Interviewer: The target is a 4'-phosphopantetheinyl transferase superfamily protein from Streptomycetaceae: MDLWLLDISRQAEDTLDLSVLNAEERRRAGAFVHGRDRIRYGVAHTALRRVLGACVGLAPEAIVLGRDTCPCCGGPHGRPVLTDPPFPVHFSLSHGGDVVMIGVASEAIGVDVEPVALRRAVGDLAAALHPAEQAELAALPAEDRPAGFTRVWTRKEAYLKGIGTGLGRDLAADYLGTTERAAPPAGWTVVDVPTLPGHAAACAVQGPAFTTRTRQPPTTLQAAGSVSSLRRGRDEDTAGPLA

The starting minibinder is: MRIVAVLPISRYALVLVHDGRKLRIFLVEKDDDGEIVSTKEINPDDIDLYEDSLSDIIEYVERLE

Where does it sit?

Designer: Its loop and helix lie along the target's His95 and Glu114, between charged Asp37 and Arg40 and hydrophobic Leu125 and Trp153. Its strands meet the target loop around Leu167. All structures and outcomes here are computed, with nothing measured in a lab.

Interviewer: One mutant combines Leu23 to Thr, Glu51 to Asn, Ile58 to Asn and Glu59 to Lys. Glu51 hydrogen-bonds to target His45 and His95, Glu59 pairs with target Arg40, and the others hardly make contact. Do the edits help or hurt?

Designer: They hurt badly in the prediction, leaving no reliable pose. Removing two acids may cost polar anchors, but no single edit can be blamed.

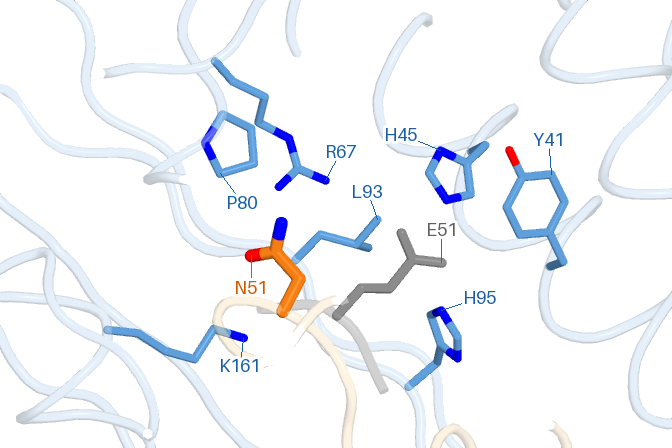
Glu51 to Asn near target His45 and His95, with old side chains gray, new ones orange and target residues blue. Each close-up shows one of several predicted models, with close polar atoms joined by dashes; a bond that most other predictions lack is treated as absent in the text.

Interviewer: Ala5 only grazes target Leu167. Does Ala5 to Gln weaken or strengthen binding?

Designer: It strengthens predicted binding, and this mutant becomes the parent. Gln5 hydrogen-bonds to the target's Arg169 backbone and packs against Leu171, probably because the longer, polar side chain reaches a loop alanine cannot.

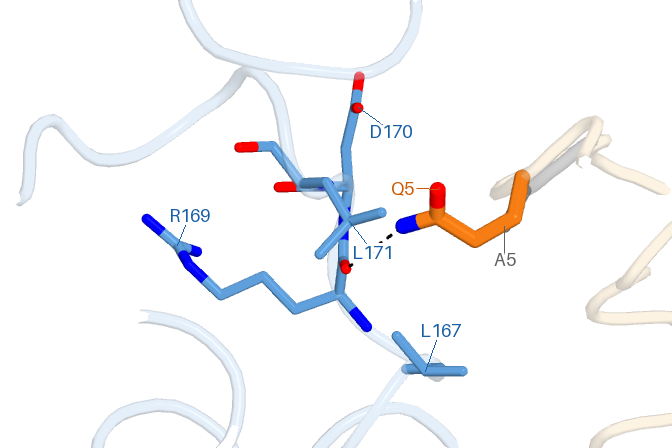
Ala5 to Gln beside target Leu167, Arg169 and Leu171.

Interviewer: Take Leu7 to Tyr, Leu23 to Met, Leu49 to Pro and Ser55 to Leu. The leucines touch target Leu125 and Trp153, Gly168, and Leu167 respectively; Ser55's backbone bonds to target Glu114. What is the net effect?

Designer: A large predicted loss. The pose shifts, and both Ser55's bond and Gln5's bond to the target disappear. Added bulk at 7 and 55 may displace the binder.

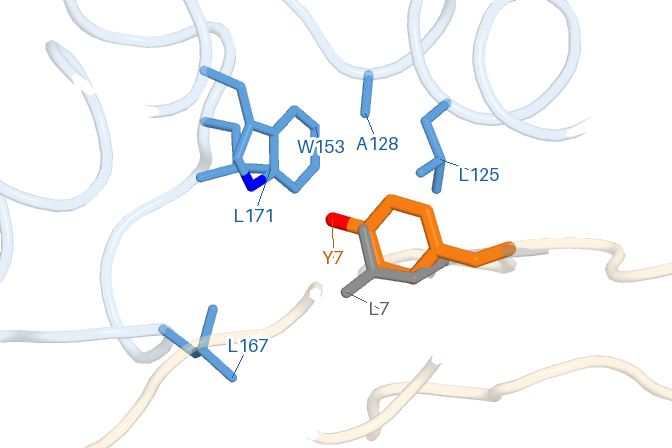
Leu7 to Tyr near target Leu125, Ala128 and Trp153.

Interviewer: Leu54 nestles against target Leu125, Phe149 and Trp153, its backbone bonded to Glu114. Does Leu54 to Pro help or hurt?

Designer: It is predicted to hurt greatly. Pro54 keeps only the Trp153 contact. Proline has no backbone NH to donate, which likely explains the lost bond, and covers less hydrophobic surface.

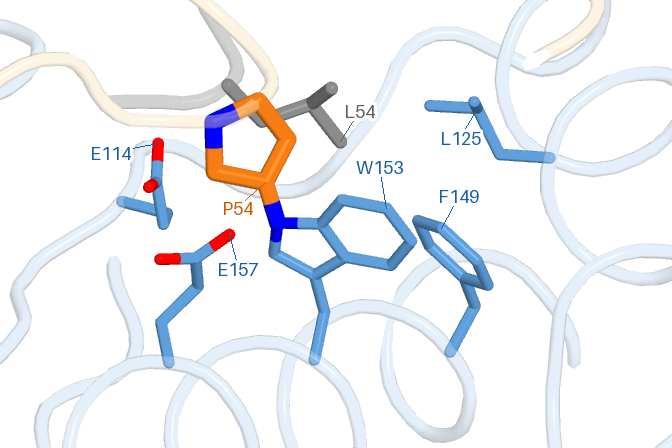
Leu54 to Pro with target Glu114, Leu125, Phe149 and Trp153.

Interviewer: Arg21 just brushes target Cys73. Is binding weaker or stronger with Arg21 to Lys?

Designer: Neither; predicted binding is steady, so the parent stays. Lys21 bonds to target His77 through its backbone, which presumably asks little of the side chain.

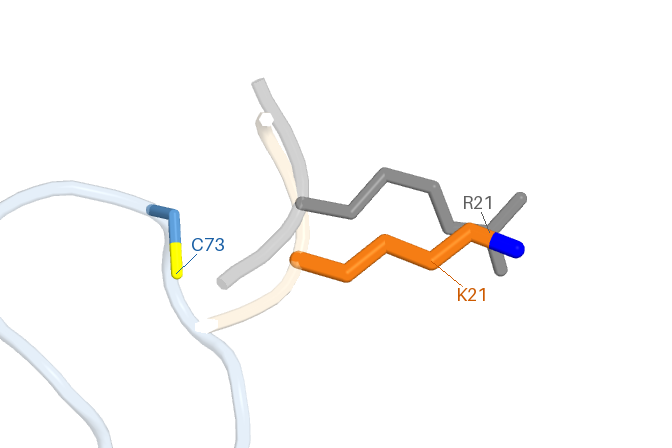
Arg21 to Lys near target Cys73.

Interviewer: Consider Gln5 to Leu, Leu16 to Gly, Asp52 to Glu and Ile58 to Val. Gln5 holds the target's Arg169 backbone, Leu16 rests on target Leu167, and the others are marginal. What is the overall result?

Designer: A heavy loss in modelled binding. Leu5 touches target Leu167 but cannot make glutamine's hydrogen bond, and Gly16 has no lasting contact. Both plausibly loosen the grip on that loop.

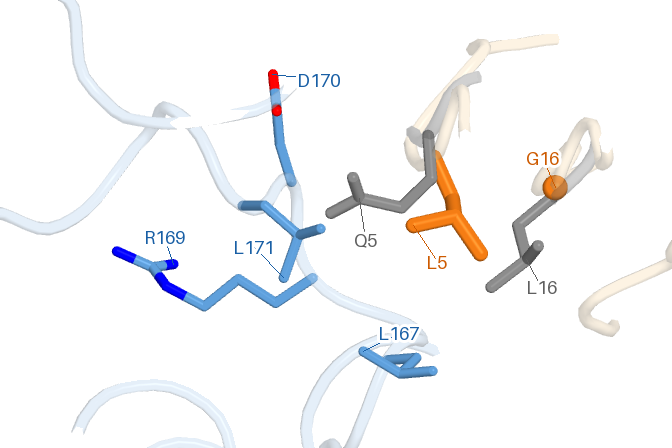
Gln5 to Leu and Leu16 to Gly near target Leu167 and Arg169.

Interviewer: What about Leu16 to Val, Leu54 to Lys, Asp56 to Tyr and Arg63 to Leu? The leucines cover hydrophobic target residues, while Asp56 and Arg63 form salt bridges with target Arg40 and Asp37. Help or harm?

Designer: Severe predicted harm, with no dependable pose. Putting a charge on a hydrophobic patch while removing two salt-bridge partners could account for it.

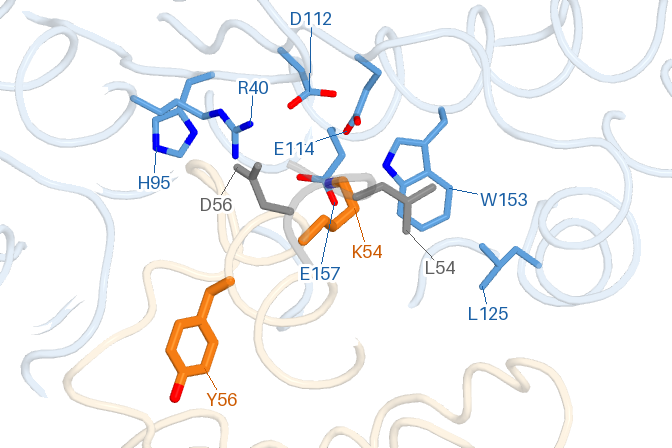
Leu54 to Lys and Asp56 to Tyr, laid onto the parent's pose, near target Arg40, His95 and Trp153.

Interviewer: Does Leu54 to Met, on the target's Leu125, Phe149 and Trp153 patch, weaken or strengthen binding?

Designer: Neither, as modelled, and the parent is kept. Met54 gives up Phe149 but retains the other two and the backbone bond to target Glu114. A flexible hydrophobic side chain seems sufficient.

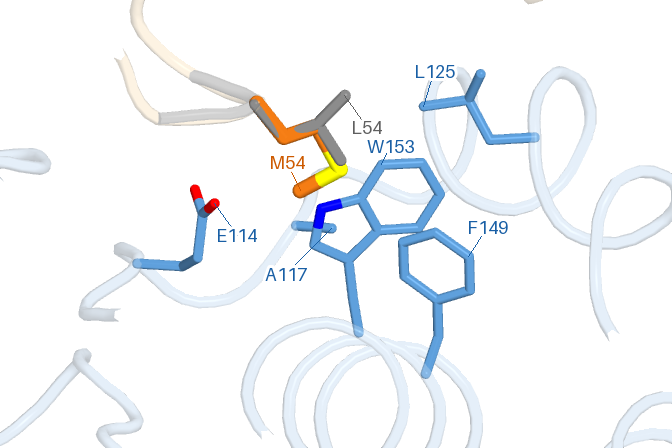
Leu54 to Met with target Glu114, Leu125, Phe149 and Trp153.

Interviewer: Now Val4 to Glu, Val6 to Leu, Leu54 to Val and Arg63 to Glu. Val4 touches target Gly168 and Arg169, Val6 skims Ala128, Leu54 fills its patch, and Arg63 pairs with Asp37. What is the net effect?

Designer: A large computed loss. Val54 no longer reaches target Leu125 or Phe149, Glu4 makes little contact, and Glu63 faces the like-charged target Asp37. Any of these could contribute.

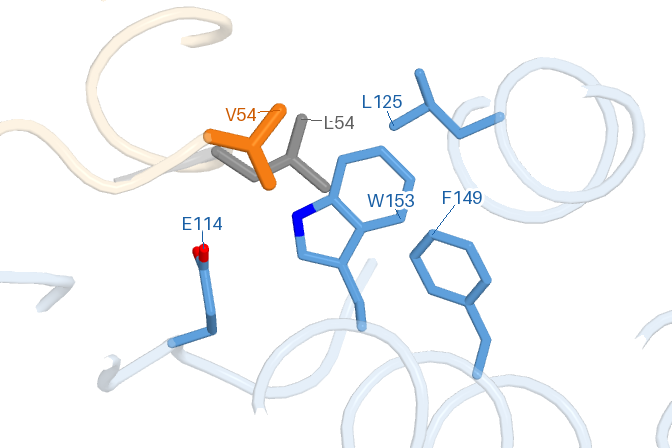
Leu54 to Val near target Leu125, Phe149 and Trp153.

Interviewer: Another mutant has Leu23 to Phe, Leu49 to Ser, Ile58 to Val and Arg63 to Met. The leucines touch target Gly168 and Leu167, Ile58 is peripheral, and Arg63 bridges to target Asp37. Does this help or hurt?

Designer: The prediction is that it hurts considerably. Phe23 adds contacts with target Cys70, Cys72 and His77, but Met63 keeps only His34. The lost salt bridge may outweigh the extra packing.

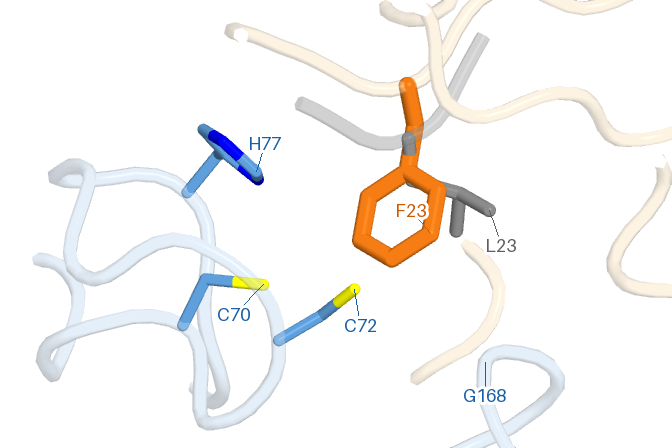
Leu23 to Phe with target Cys70, Cys72, His77 and Gly168.

Interviewer: Take Glu51 to Asp, Asp56 to Arg, Glu59 to Lys and Arg63 to His. On the target, Glu51 engages His45 and His95, Asp56 and Glu59 share Arg40, and Arg63 meets Asp37. Weaker or stronger?

Designer: Much weaker, by prediction. Asp51 trades the histidines for target Arg67 and Lys161. Lys59 pairs with target Asp37 but sits near Arg40, while Arg56 and His63 contribute little contact. The new salt bridges apparently cannot replace the old network.

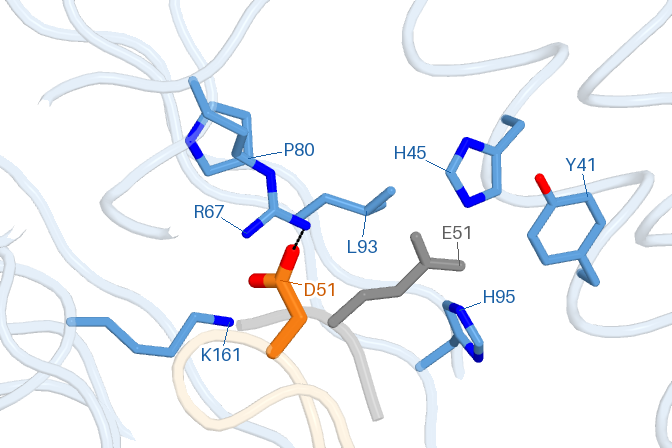
Glu51 to Asp among target His45, Arg67, His95 and Lys161.

Interviewer: Consider Leu14 to Phe, Leu23 to Phe, Tyr50 to Phe and Leu54 to Ile. Leu14 has no stable contact, Leu23 touches target Gly168, and Leu54 covers its patch. Tyr50 packs against target Gly78 to Pro80 and bonds to the Gly164 and Thr165 backbone. What is the net effect?

Designer: A predicted gain, making this the parent. Phe50 stays in place without those bonds, Phe23 again spreads over target Cys70, Cys72 and His77, and Ile54 keeps Leu125 and Trp153. Phe14 remains out of contact. The binder's Ser53 and Ser55 gain side-chain bonds to target Glu114. Better packing is plausible, but no edit earns individual credit.

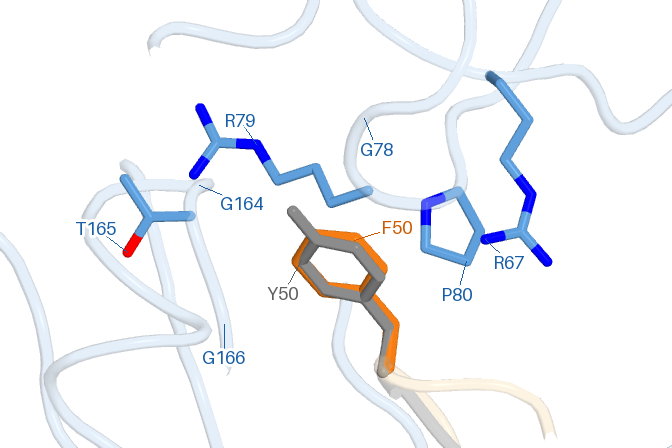
Tyr50 to Phe with target Gly78, Arg79, Pro80, Gly164 and Thr165.

Interviewer: Glu51 still bonds to target His45 and His95 and packs against Leu93. Does Glu51 to Ile help or hurt?

Designer: It hurts sharply in the prediction. Ile51 merely grazes target Leu167, and the binder's Asp56 loses its partners too. Since Asn and Asp also appeared in poorer mutants, both glutamate's reach and its charge may matter.

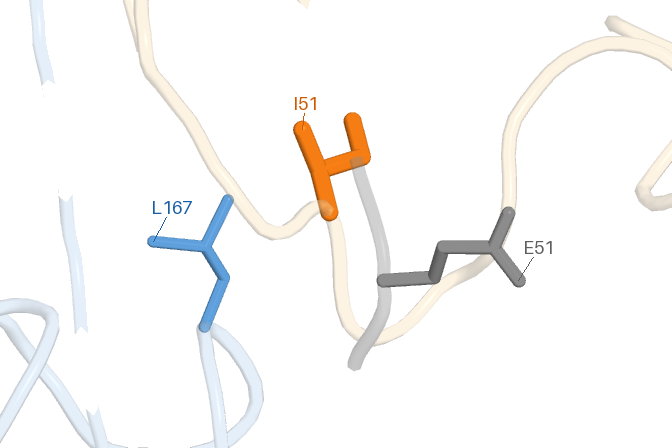
Glu51 to Ile near target Leu167, with the old binder laid onto the new pose.

Interviewer: Arg21's backbone now bonds to target His77. Does Arg21 to Gln weaken or strengthen binding?

Designer: Neither; expected binding holds and the parent stands. Gln21 keeps that bond, suggesting the positive charge is dispensable.

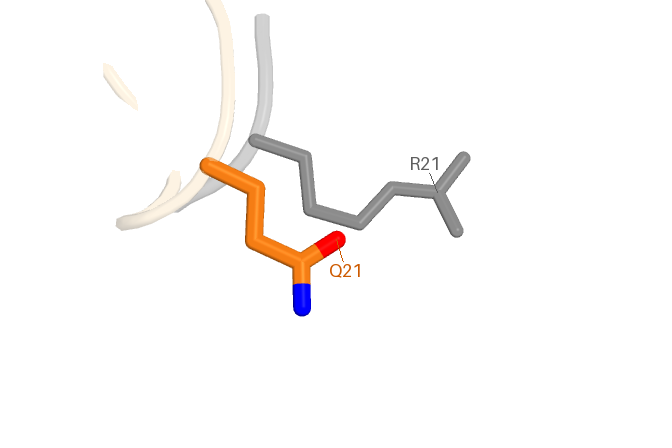
Arg21 to Gln, with no target residue close enough to be drawn.

Interviewer: Asp56 pairs with target Arg40 and hydrogen-bonds to His95. What is the net effect of Asp56 to Met?

Designer: A clear predicted loss. Met56 only brushes both, probably because an uncharged, hydrophobic side chain cannot replace the carboxylate's interactions.

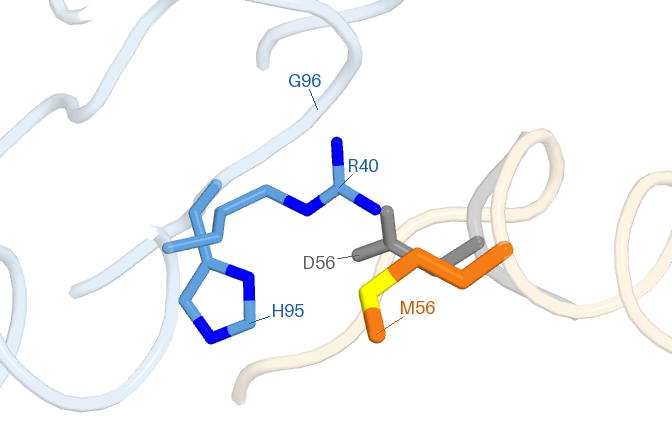
Asp56 to Met beside target Arg40 and His95.

Interviewer: Phe50 lies between the target's Gly78 to Pro80 and Gly164 to Gly166 stretches. Does Phe50 to Ile help or hurt?

Designer: It is predicted to hurt a lot. Ile50 retains only target Gly78, Arg79 and Thr165. A flat ring, as in Tyr or Phe, likely spans this gap better than a short, branched side chain.

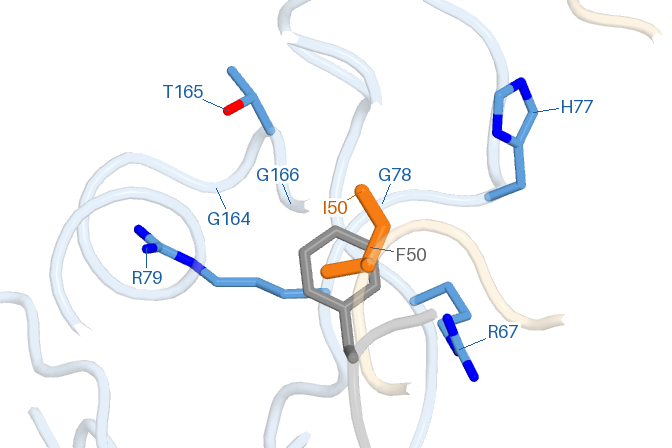
Phe50 to Ile near target Gly78, Arg79, Gly164 and Thr165.

Interviewer: Arg63 rests on target His34 and pairs with Asp37. Does Arg63 to Phe weaken or strengthen binding?

Designer: It greatly weakens modelled binding. Phe63 holds neither contact. Every mutant replacing this arginine fares poorly, which points to a need for its long, positive side chain.

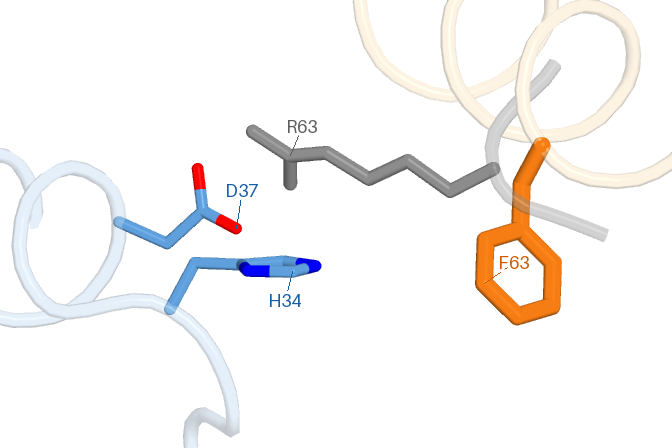
Arg63 to Phe near target His34 and Asp37.

Interviewer: Which design is best overall?

Designer: The one carrying Ala5 to Gln, Leu14 to Phe, Leu23 to Phe, Tyr50 to Phe and Leu54 to Ile. It is predicted to bind far better than the start, with a confidently modelled interface: MRIVQVLPISRYAFVLVHDGRKFRIFLVEKDDDGEIVSTKEINPDDIDLFEDSISDIIEYVERLE

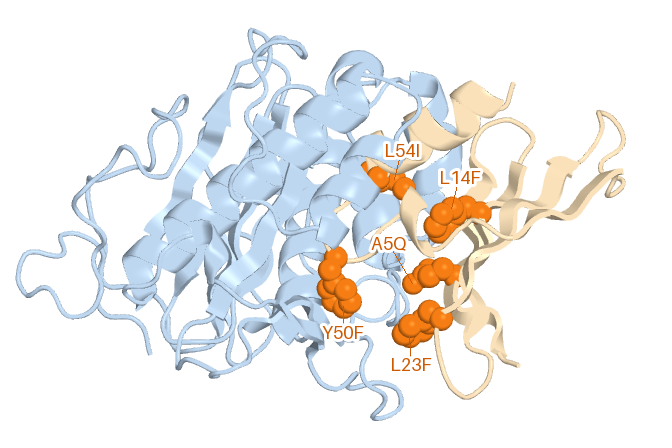
The final complex, with the target pale blue, the binder pale orange and changed side chains as orange spheres.

Interviewer: So what does this target want?

Designer: The predictions favor an aromatic ring at binder position 50, glutamate at 51 for target His45 and His95, and aspartate at 56 for target Arg40. They favor Leu, Met or Ile at 54 against target Leu125 and Trp153, with a backbone NH free for Glu114. Arginine at 63 suits target Asp37, and glutamine at 5 reaches the target's Arg169 backbone. Phe23, Ser55 and Glu59 are reasonable to keep, though never tested alone, and position 21 is tolerant. Avoid proline at 54, trading the ring at 50 for a branched side chain, and hydrophobic replacements at 51, 56 or 63.